How does a small protein grip a surface that is partly oily helix and partly exposed strand edge? Nonpolar side chains need cover from water, while backbone groups need hydrogen-bond partners. This is the problem posed by a putative pterin-4-alpha-carbinolamine dehydratase from Roseobacteraceae.

Target sequence: MTELLSRAELNTFVTPLENTGWTRTHDGHALSKTFVFADFVSAFDWMTRVARISQEMNHHPEWTNVYKTVAVTLTTHDANGLTMKDITLAQDMDKAANA

Starting 80-residue minibinder: MMRFKSGFDEPNPPKEEVLEAIRVALDFLKKVARMFRGEEVEVEMAVPNVTAEEAMAALGDDPKVRATFEGNTLRLSLRL

Modelled complex:
């Protein structure tokens, strides 16, 4: 069962993500980041890798591609805020972008 | 339904870049549809500087891919 992160958990898991370019948005209920790639092909290749991860964990980002960038917002709608699924997907998105 | 949005942040991108983006998005659509079998997957693209005829030509003729072009918006969908 996925539940909202406590204040202590937010400090532990969100702060490192802020250091890699994520910001808290929507009154703290979401995490947002814009990824920048070399070109359109690279952006879509990354989106393909993330789509597989998203399917495996059954957790889907809100995202929009504009040429070589992808704007991402992560939140857990059923929890109305951030859960460990958002943290894990954010970490995997960063990892996939550095691969 | 799995929906993906794509576009350009400049008003007059080179036509060949737009056509290539359409081909890349189609490849992406097919890959994602294979991951999410039984679900409809859609890519909505803002595609300036191309005509509907040019956009449809870039897509080819895969009968399973549904495509519509309205204004500068190309909408692709596929269910496998």

The binder's first strand pairs with the target strand around N65, and its first helix lies against the target helix running from F40 to Q55. All structures and binding outcomes here come from computer modelling, with nothing measured. Each step changes binder residues in the template, the best design so far.

## Step 1: M2D

What happens when M2D puts a charge near the start of the binder's first strand?

Prediction: The change is computed to be unfavorable. Methionine rests against target H60, whereas aspartate finds no lasting partner. Its short, water-loving side chain is probably a poor substitute for that reach. The template keeps M2.

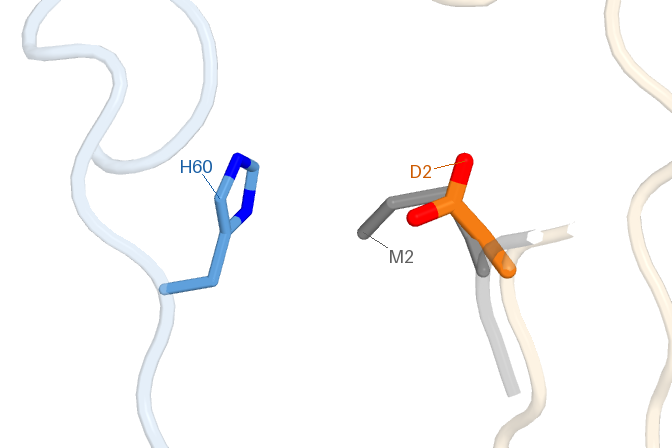
M2D near target H60, with the old side chain gray, the new one orange and target residues blue. The close-ups each come from a single predicted structure, whose polar contacts are dashed; the text follows the consensus of the predictions, so the two can differ.

## Step 2: F36Y

What does a hydroxyl from F36Y do in the loop after the binder's helix?

Prediction: It is expected to help, and Y36 enters the template. Like phenylalanine, tyrosine lies against target Q55 and H60, but it also hydrogen-bonds to H60 and the backbone of A51 and Q55. The hydroxyl appears to satisfy polar groups at the end of the target helix without sacrificing ring contact.

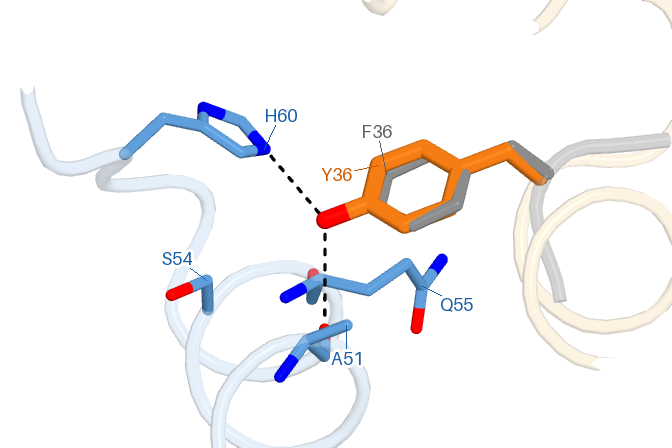
F36Y with target A51, S54, Q55 and H60.

## Step 3: S6V

How does the pairing strand respond to S6V?

Prediction: The variant is a much poorer predicted binder and is set aside. Valine still touches target F44 and N65 but cannot make serine's hydrogen bond to N65. Nearby, binder F8 shifts from target Y67 to F40. The lost bond may matter in this template, though the shift could also contribute.

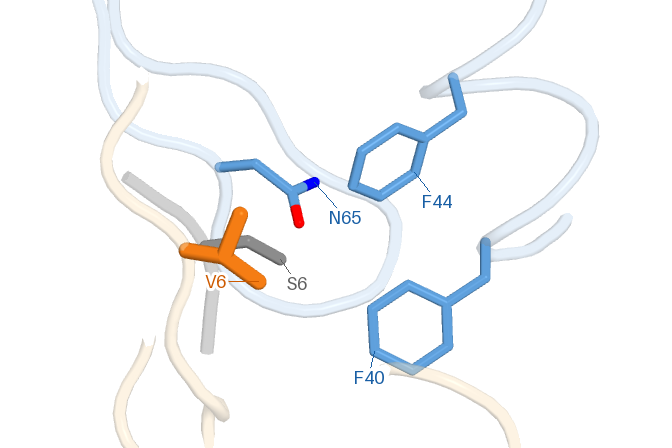
S6V with target F40, F44 and N65.

## Step 4: S6V+G7L+M35F

What if S6V+G7L+M35F enlarges two strand residues and one helix residue?

Prediction: The combination is disfavored by the calculation and dropped. V6 again lacks the bond to target N65, though it reaches F40. L7 adds contact with target T64 and V66, and F35 covers the same T48, A51 and R52 as methionine. More nonpolar contact does not guarantee a gain, and no single change can be blamed.

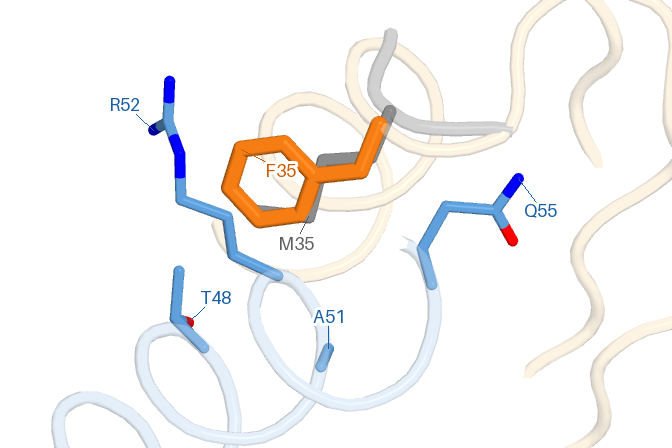
M35F with target T48, A51, R52 and Q55.

## Step 5: M35Y

How does M35Y fare at the end of the binder's helix?

Prediction: It is predicted to be harmless, with no gain, so M35 stays. Tyrosine covers target T48, A51 and R52 as methionine does, suggesting room for a ring. Binder V32 gains contact with target A51, while Y36 loses its bond to the target Q55 backbone.

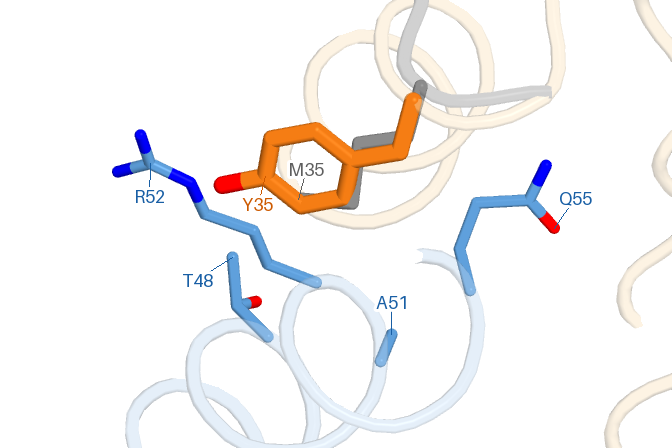
M35Y with target T48, A51, R52 and Q55.

## Step 6: A21Q

What follows when A21Q lengthens a side chain early in the binder's helix?

Prediction: This is expected to hurt, and alanine remains. Both residues touch target F40, but with glutamine, binder F8, D9 and V24 lose contact with target Y67, V66 and V41, respectively. A long polar group beside that aromatic ring may nudge this end of the binder away.

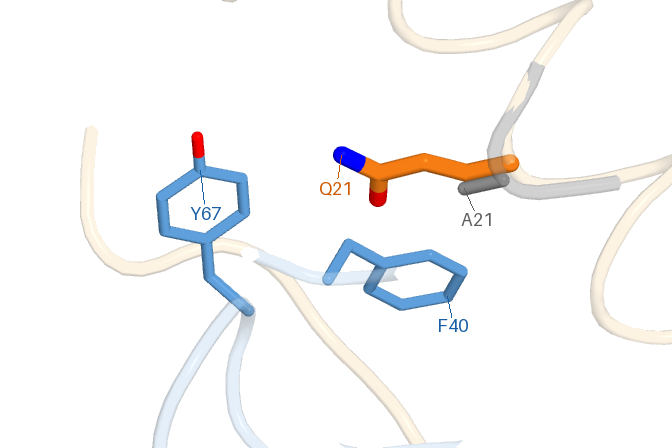
A21Q with target F40 and Y67.

## Step 7: G7L

What does G7L do on its own?

Prediction: It is computed to be unfavorable, so glycine stays. Leucine preserves the backbone bonds to target N65 and Y67 and adds contact with V66. However, binder S6, D9 and V24 lose their hold on target F44, V66 and V41. Glycine's flexibility may let the strand settle more comfortably.

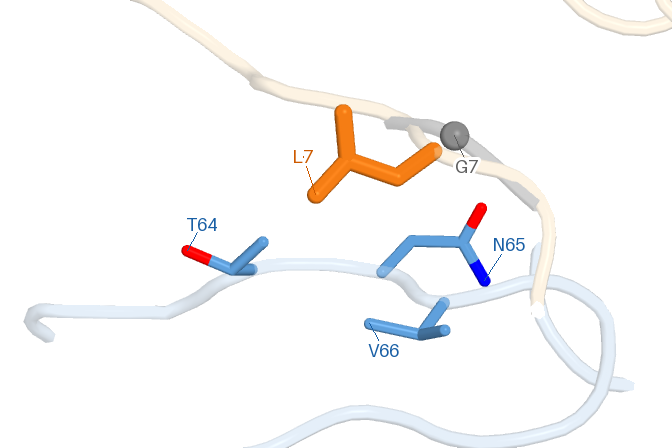
G7L with target T64, N65 and V66.

## Step 8: F4W+V24F+M35I

What comes of F4W+V24F+M35I, spanning the binder's strand and helix?

Prediction: The set is strongly disfavored and discarded. In the template, F4 meets target W63, V24 meets F40, V41 and F44, and M35 meets T48, A51 and R52. The variant has no reliable modelled placement, so its contacts cannot be read. Crowding by two larger rings is one possibility.

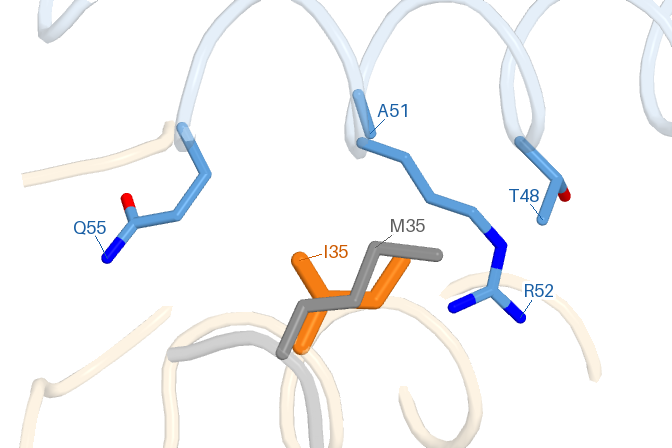
M35I with target T48, A51, R52 and Q55.

## Step 9: F4L+F28W+M35F

What if F4L+F28W+M35F redistributes bulk across the interface?

Prediction: This is a better predicted binder and becomes the template. Where F4 touches only target W63, L4 also reaches F44 and M47. W28 adds target W63 to its predecessor's F44, M47 and T48, and F35 extends to Q55. Binder M2 moves from target H60 to A51 and W63, while binder R3 gains a backbone bond to W63. A smaller strand residue may complement the larger helix ring, but the credit belongs to all three changes together.

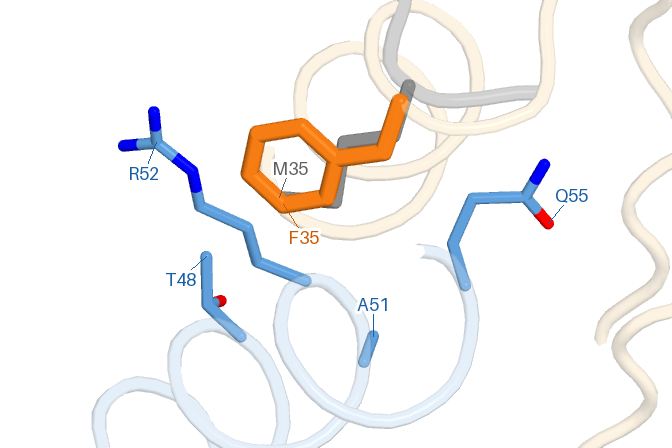
M35F with target T48, A51, R52 and Q55.

## Step 10: S6V

How does S6V behave in this template?

Prediction: It is computed to be neutral, and serine is retained. Valine again forfeits the side-chain bond to target N65, only grazing that residue and F44. Binder G7 loses its backbone bond to target Y67, but K5 gains one to W63. This rearranged pairing may compensate, which would explain the contrast with step 3.

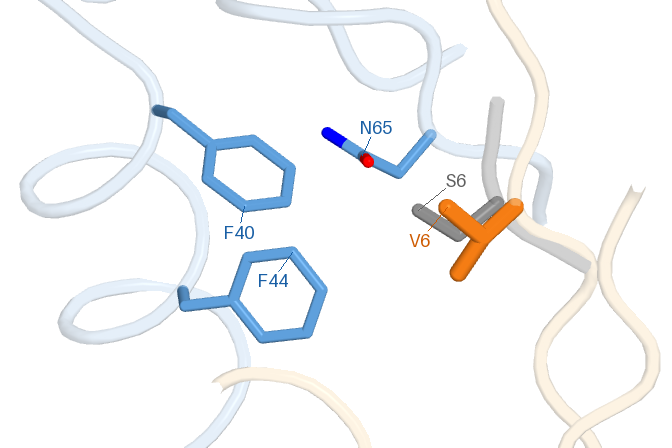
S6V with target F40, F44 and N65.

## Step 11: R3E+K5A+E39L

What happens when R3E+K5A+E39L alters charges on the binder's strand and a loop?

Prediction: The trio is predicted to be harmful and is not kept. Positions 3 and 5 preserve their backbone bonds to target W63 and N65, and position 39 still only brushes Q55. These unchanged contacts do not explain the decline.

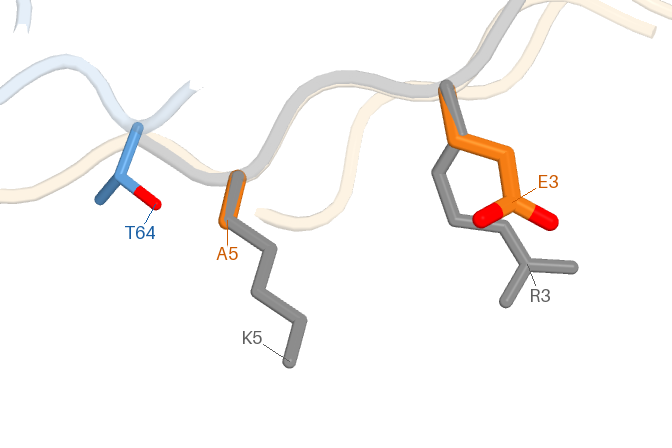
R3E+K5A near target T64.

## Step 12: Y36I

What is the effect of Y36I, trading a ring for a branched hydrocarbon?

Prediction: The swap is expected to hurt, so Y36 stays. Isoleucine touches only target Q55, giving up A51 and both the contact and hydrogen bond with H60. Binder M1 and M2 engage target H60 instead, apparently without making up the loss. As in step 2, this spot seems to suit a hydroxyl-bearing ring.

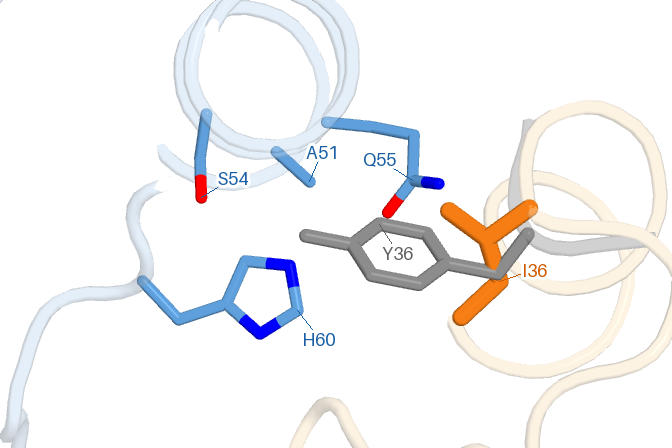
Y36I with target A51, S54, Q55 and H60.

## Step 13: F8H+A21Q+V24K

How does F8H+A21Q+V24K fare in the binder's first loop and helix?

Prediction: It is computed to be highly unfavorable and is dropped. H8, like F8, makes little contact. Q21 leaves target F40 and only skims N65, while K24 lies against F40 and F44, as valine does, plus V41. Charge on this oily patch is plausibly costly, although A21Q alone is already disfavored in step 6.

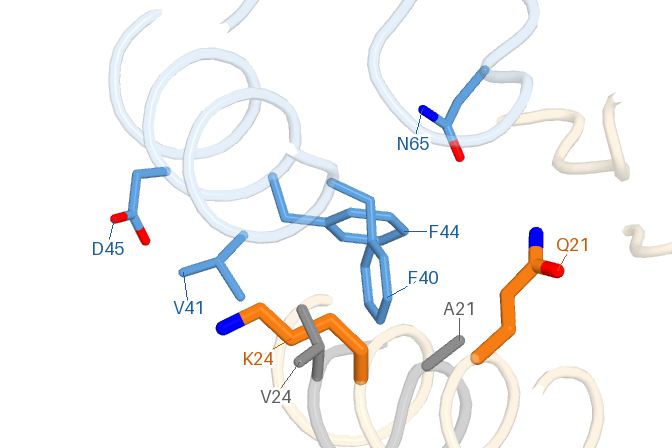
A21Q+V24K with target F40, V41, F44, D45 and N65.

## Step 14: R3Y

What does R3Y do to the pairing strand?

Prediction: It is predicted to be harmless but no better, leaving R3 in place. Both residues bond to target W63 through the backbone, which probably makes the side chain's identity less important.

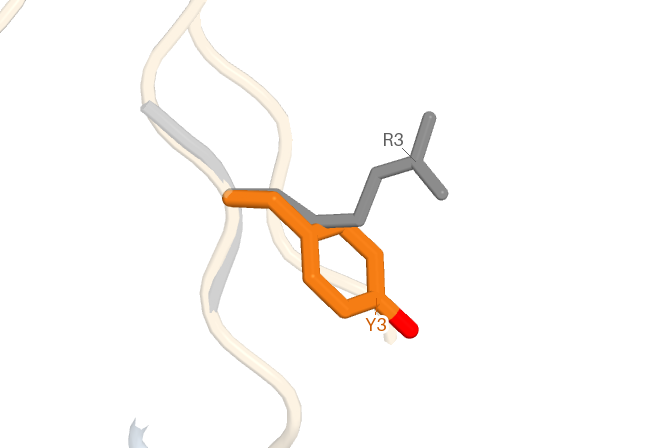
R3Y, with no target residue near enough to be drawn.

## Step 15: L4F+E17S+A25Q

What results from L4F+E17S+A25Q, one strand change and two helix changes?

Prediction: The variant is a far poorer predicted binder and is discarded. It replaces L4 against target F44, M47 and W63, E17 with its hydrogen bond to Y67, and A25 against F44. The model cannot place it with confidence. F4 might crowd binder W28, or glutamine might fit badly against target F44, but neither idea is tested alone.

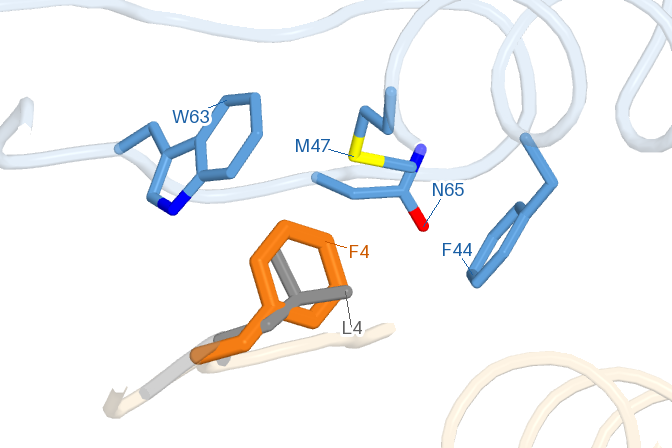
L4F with target F44, M47, W63 and N65.

## Step 16: F8R+Y36H+M45I

What about F8R+Y36H+M45I, in two binder loops and the second strand?

Prediction: The set is expected to hurt considerably and is not adopted. R8 leans on target Y67, which F8 only grazes, and I45 loses methionine's faint touch on F40. H36 bonds to target Q55 but gives up H60, while binder F35 loses target T48 and A51. Loosening around positions 35 and 36 is a plausible, unisolated cause.

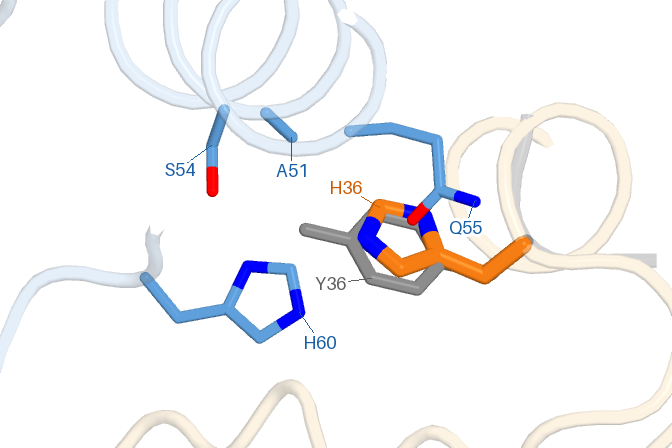
Y36H with target A51, S54, Q55 and H60.

## Step 17: L4V

What happens when L4V shortens this strand side chain?

Prediction: The calculation finds it about equal, and L4 stays. Valine keeps target M47 and W63 but loses F44, and binder W28 loses target W63. Binder Y36 regains bonds to the target A51 and Q55 backbone, perhaps offsetting those losses.

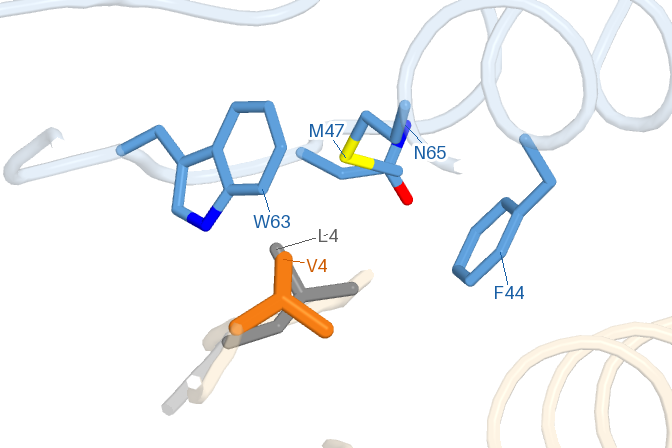
L4V with target F44, M47, W63 and N65.

## Step 18: V24E+W28E+K31Y

How does V24E+W28E+K31Y affect the binder's helical face?

Prediction: It is predicted to be very harmful and is set aside. In the template, V24 and W28 together cover target F40, F44, M47, T48 and W63, and K31 touches T48. No dependable complex emerges for the variant. Burying two carboxylates on a largely nonpolar surface is a likely obstacle, though K31Y may contribute.

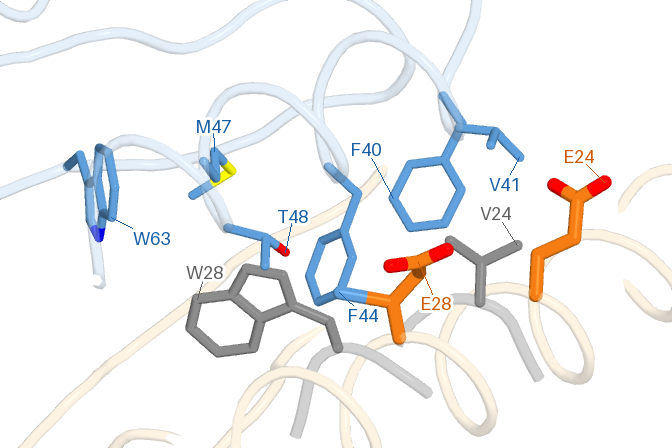
V24E+W28E with target F40, V41, F44, M47, T48 and W63.

## Step 19: F8P

What does F8P do in the loop after the pairing strand?

Prediction: It is expected to make little difference, so F8 remains. Phenylalanine merely skims target V66 and Y67, and proline skims V66 while binder D9 picks up target Y67. The ring seems to contribute little in this template.

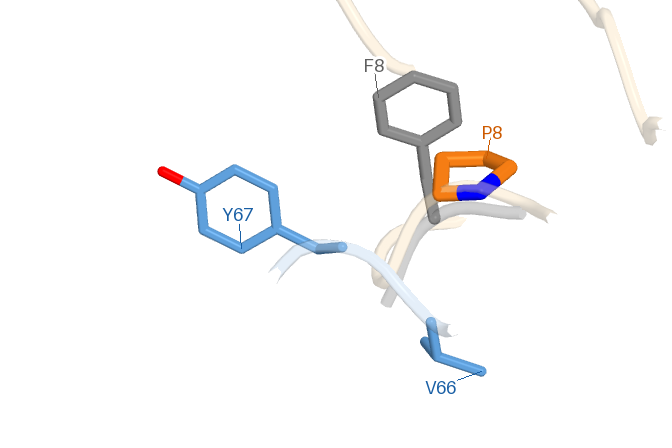
F8P with target V66 and Y67.

## What the predictions favor

The best design comes from step 9 and carries F4L+F28W+M35F+F36Y. It is a far better predicted binder than the start, with a confidently modelled interface.

Final sequence: MMRLKSGFDEPNPPKEEVLEAIRVALDWLKKVARFYRGEEVEVEMAVPNVTAEEAMAALGDDPKVRATFEGNTLRLSLRL

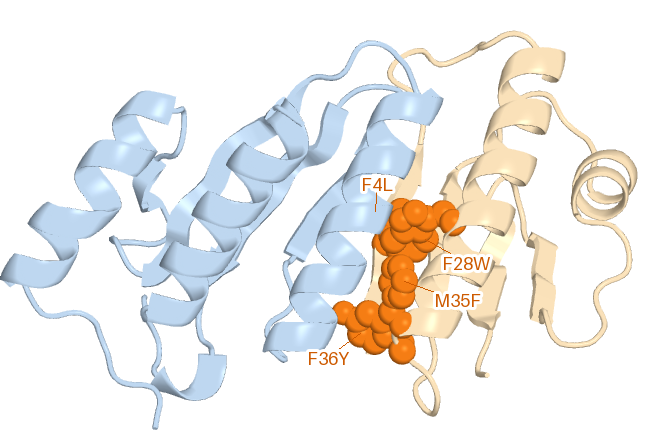
The final complex, with the target pale blue, the binder pale orange and side chains that differ from the start as orange spheres.

The predictions favor a binder strand whose backbone, at positions 3, 5 and 7, bonds to target W63, N65 and Y67. Glycine is preferred over leucine at 7, and serine is the safer choice at 6, although its advantage depends on the template. Methionine is favored over aspartate at 2.

Over target F40, F44, M47 and W63, the calculations favor fitted nonpolar side chains from the binder: leucine or valine at 4 alongside W28, with compact A21, V24 and A25. Binder F35 covers target T48, A51, R52 and Q55, while Y36 offers both a ring and a hydrogen bond to target H60.

The modelling argues against replacing Y36 with a purely nonpolar residue or putting glutamine at 21. Less certainly, because these changes come only in groups, it also warns against charge at 24 or 28 and against enlarging positions 4 and 24 together.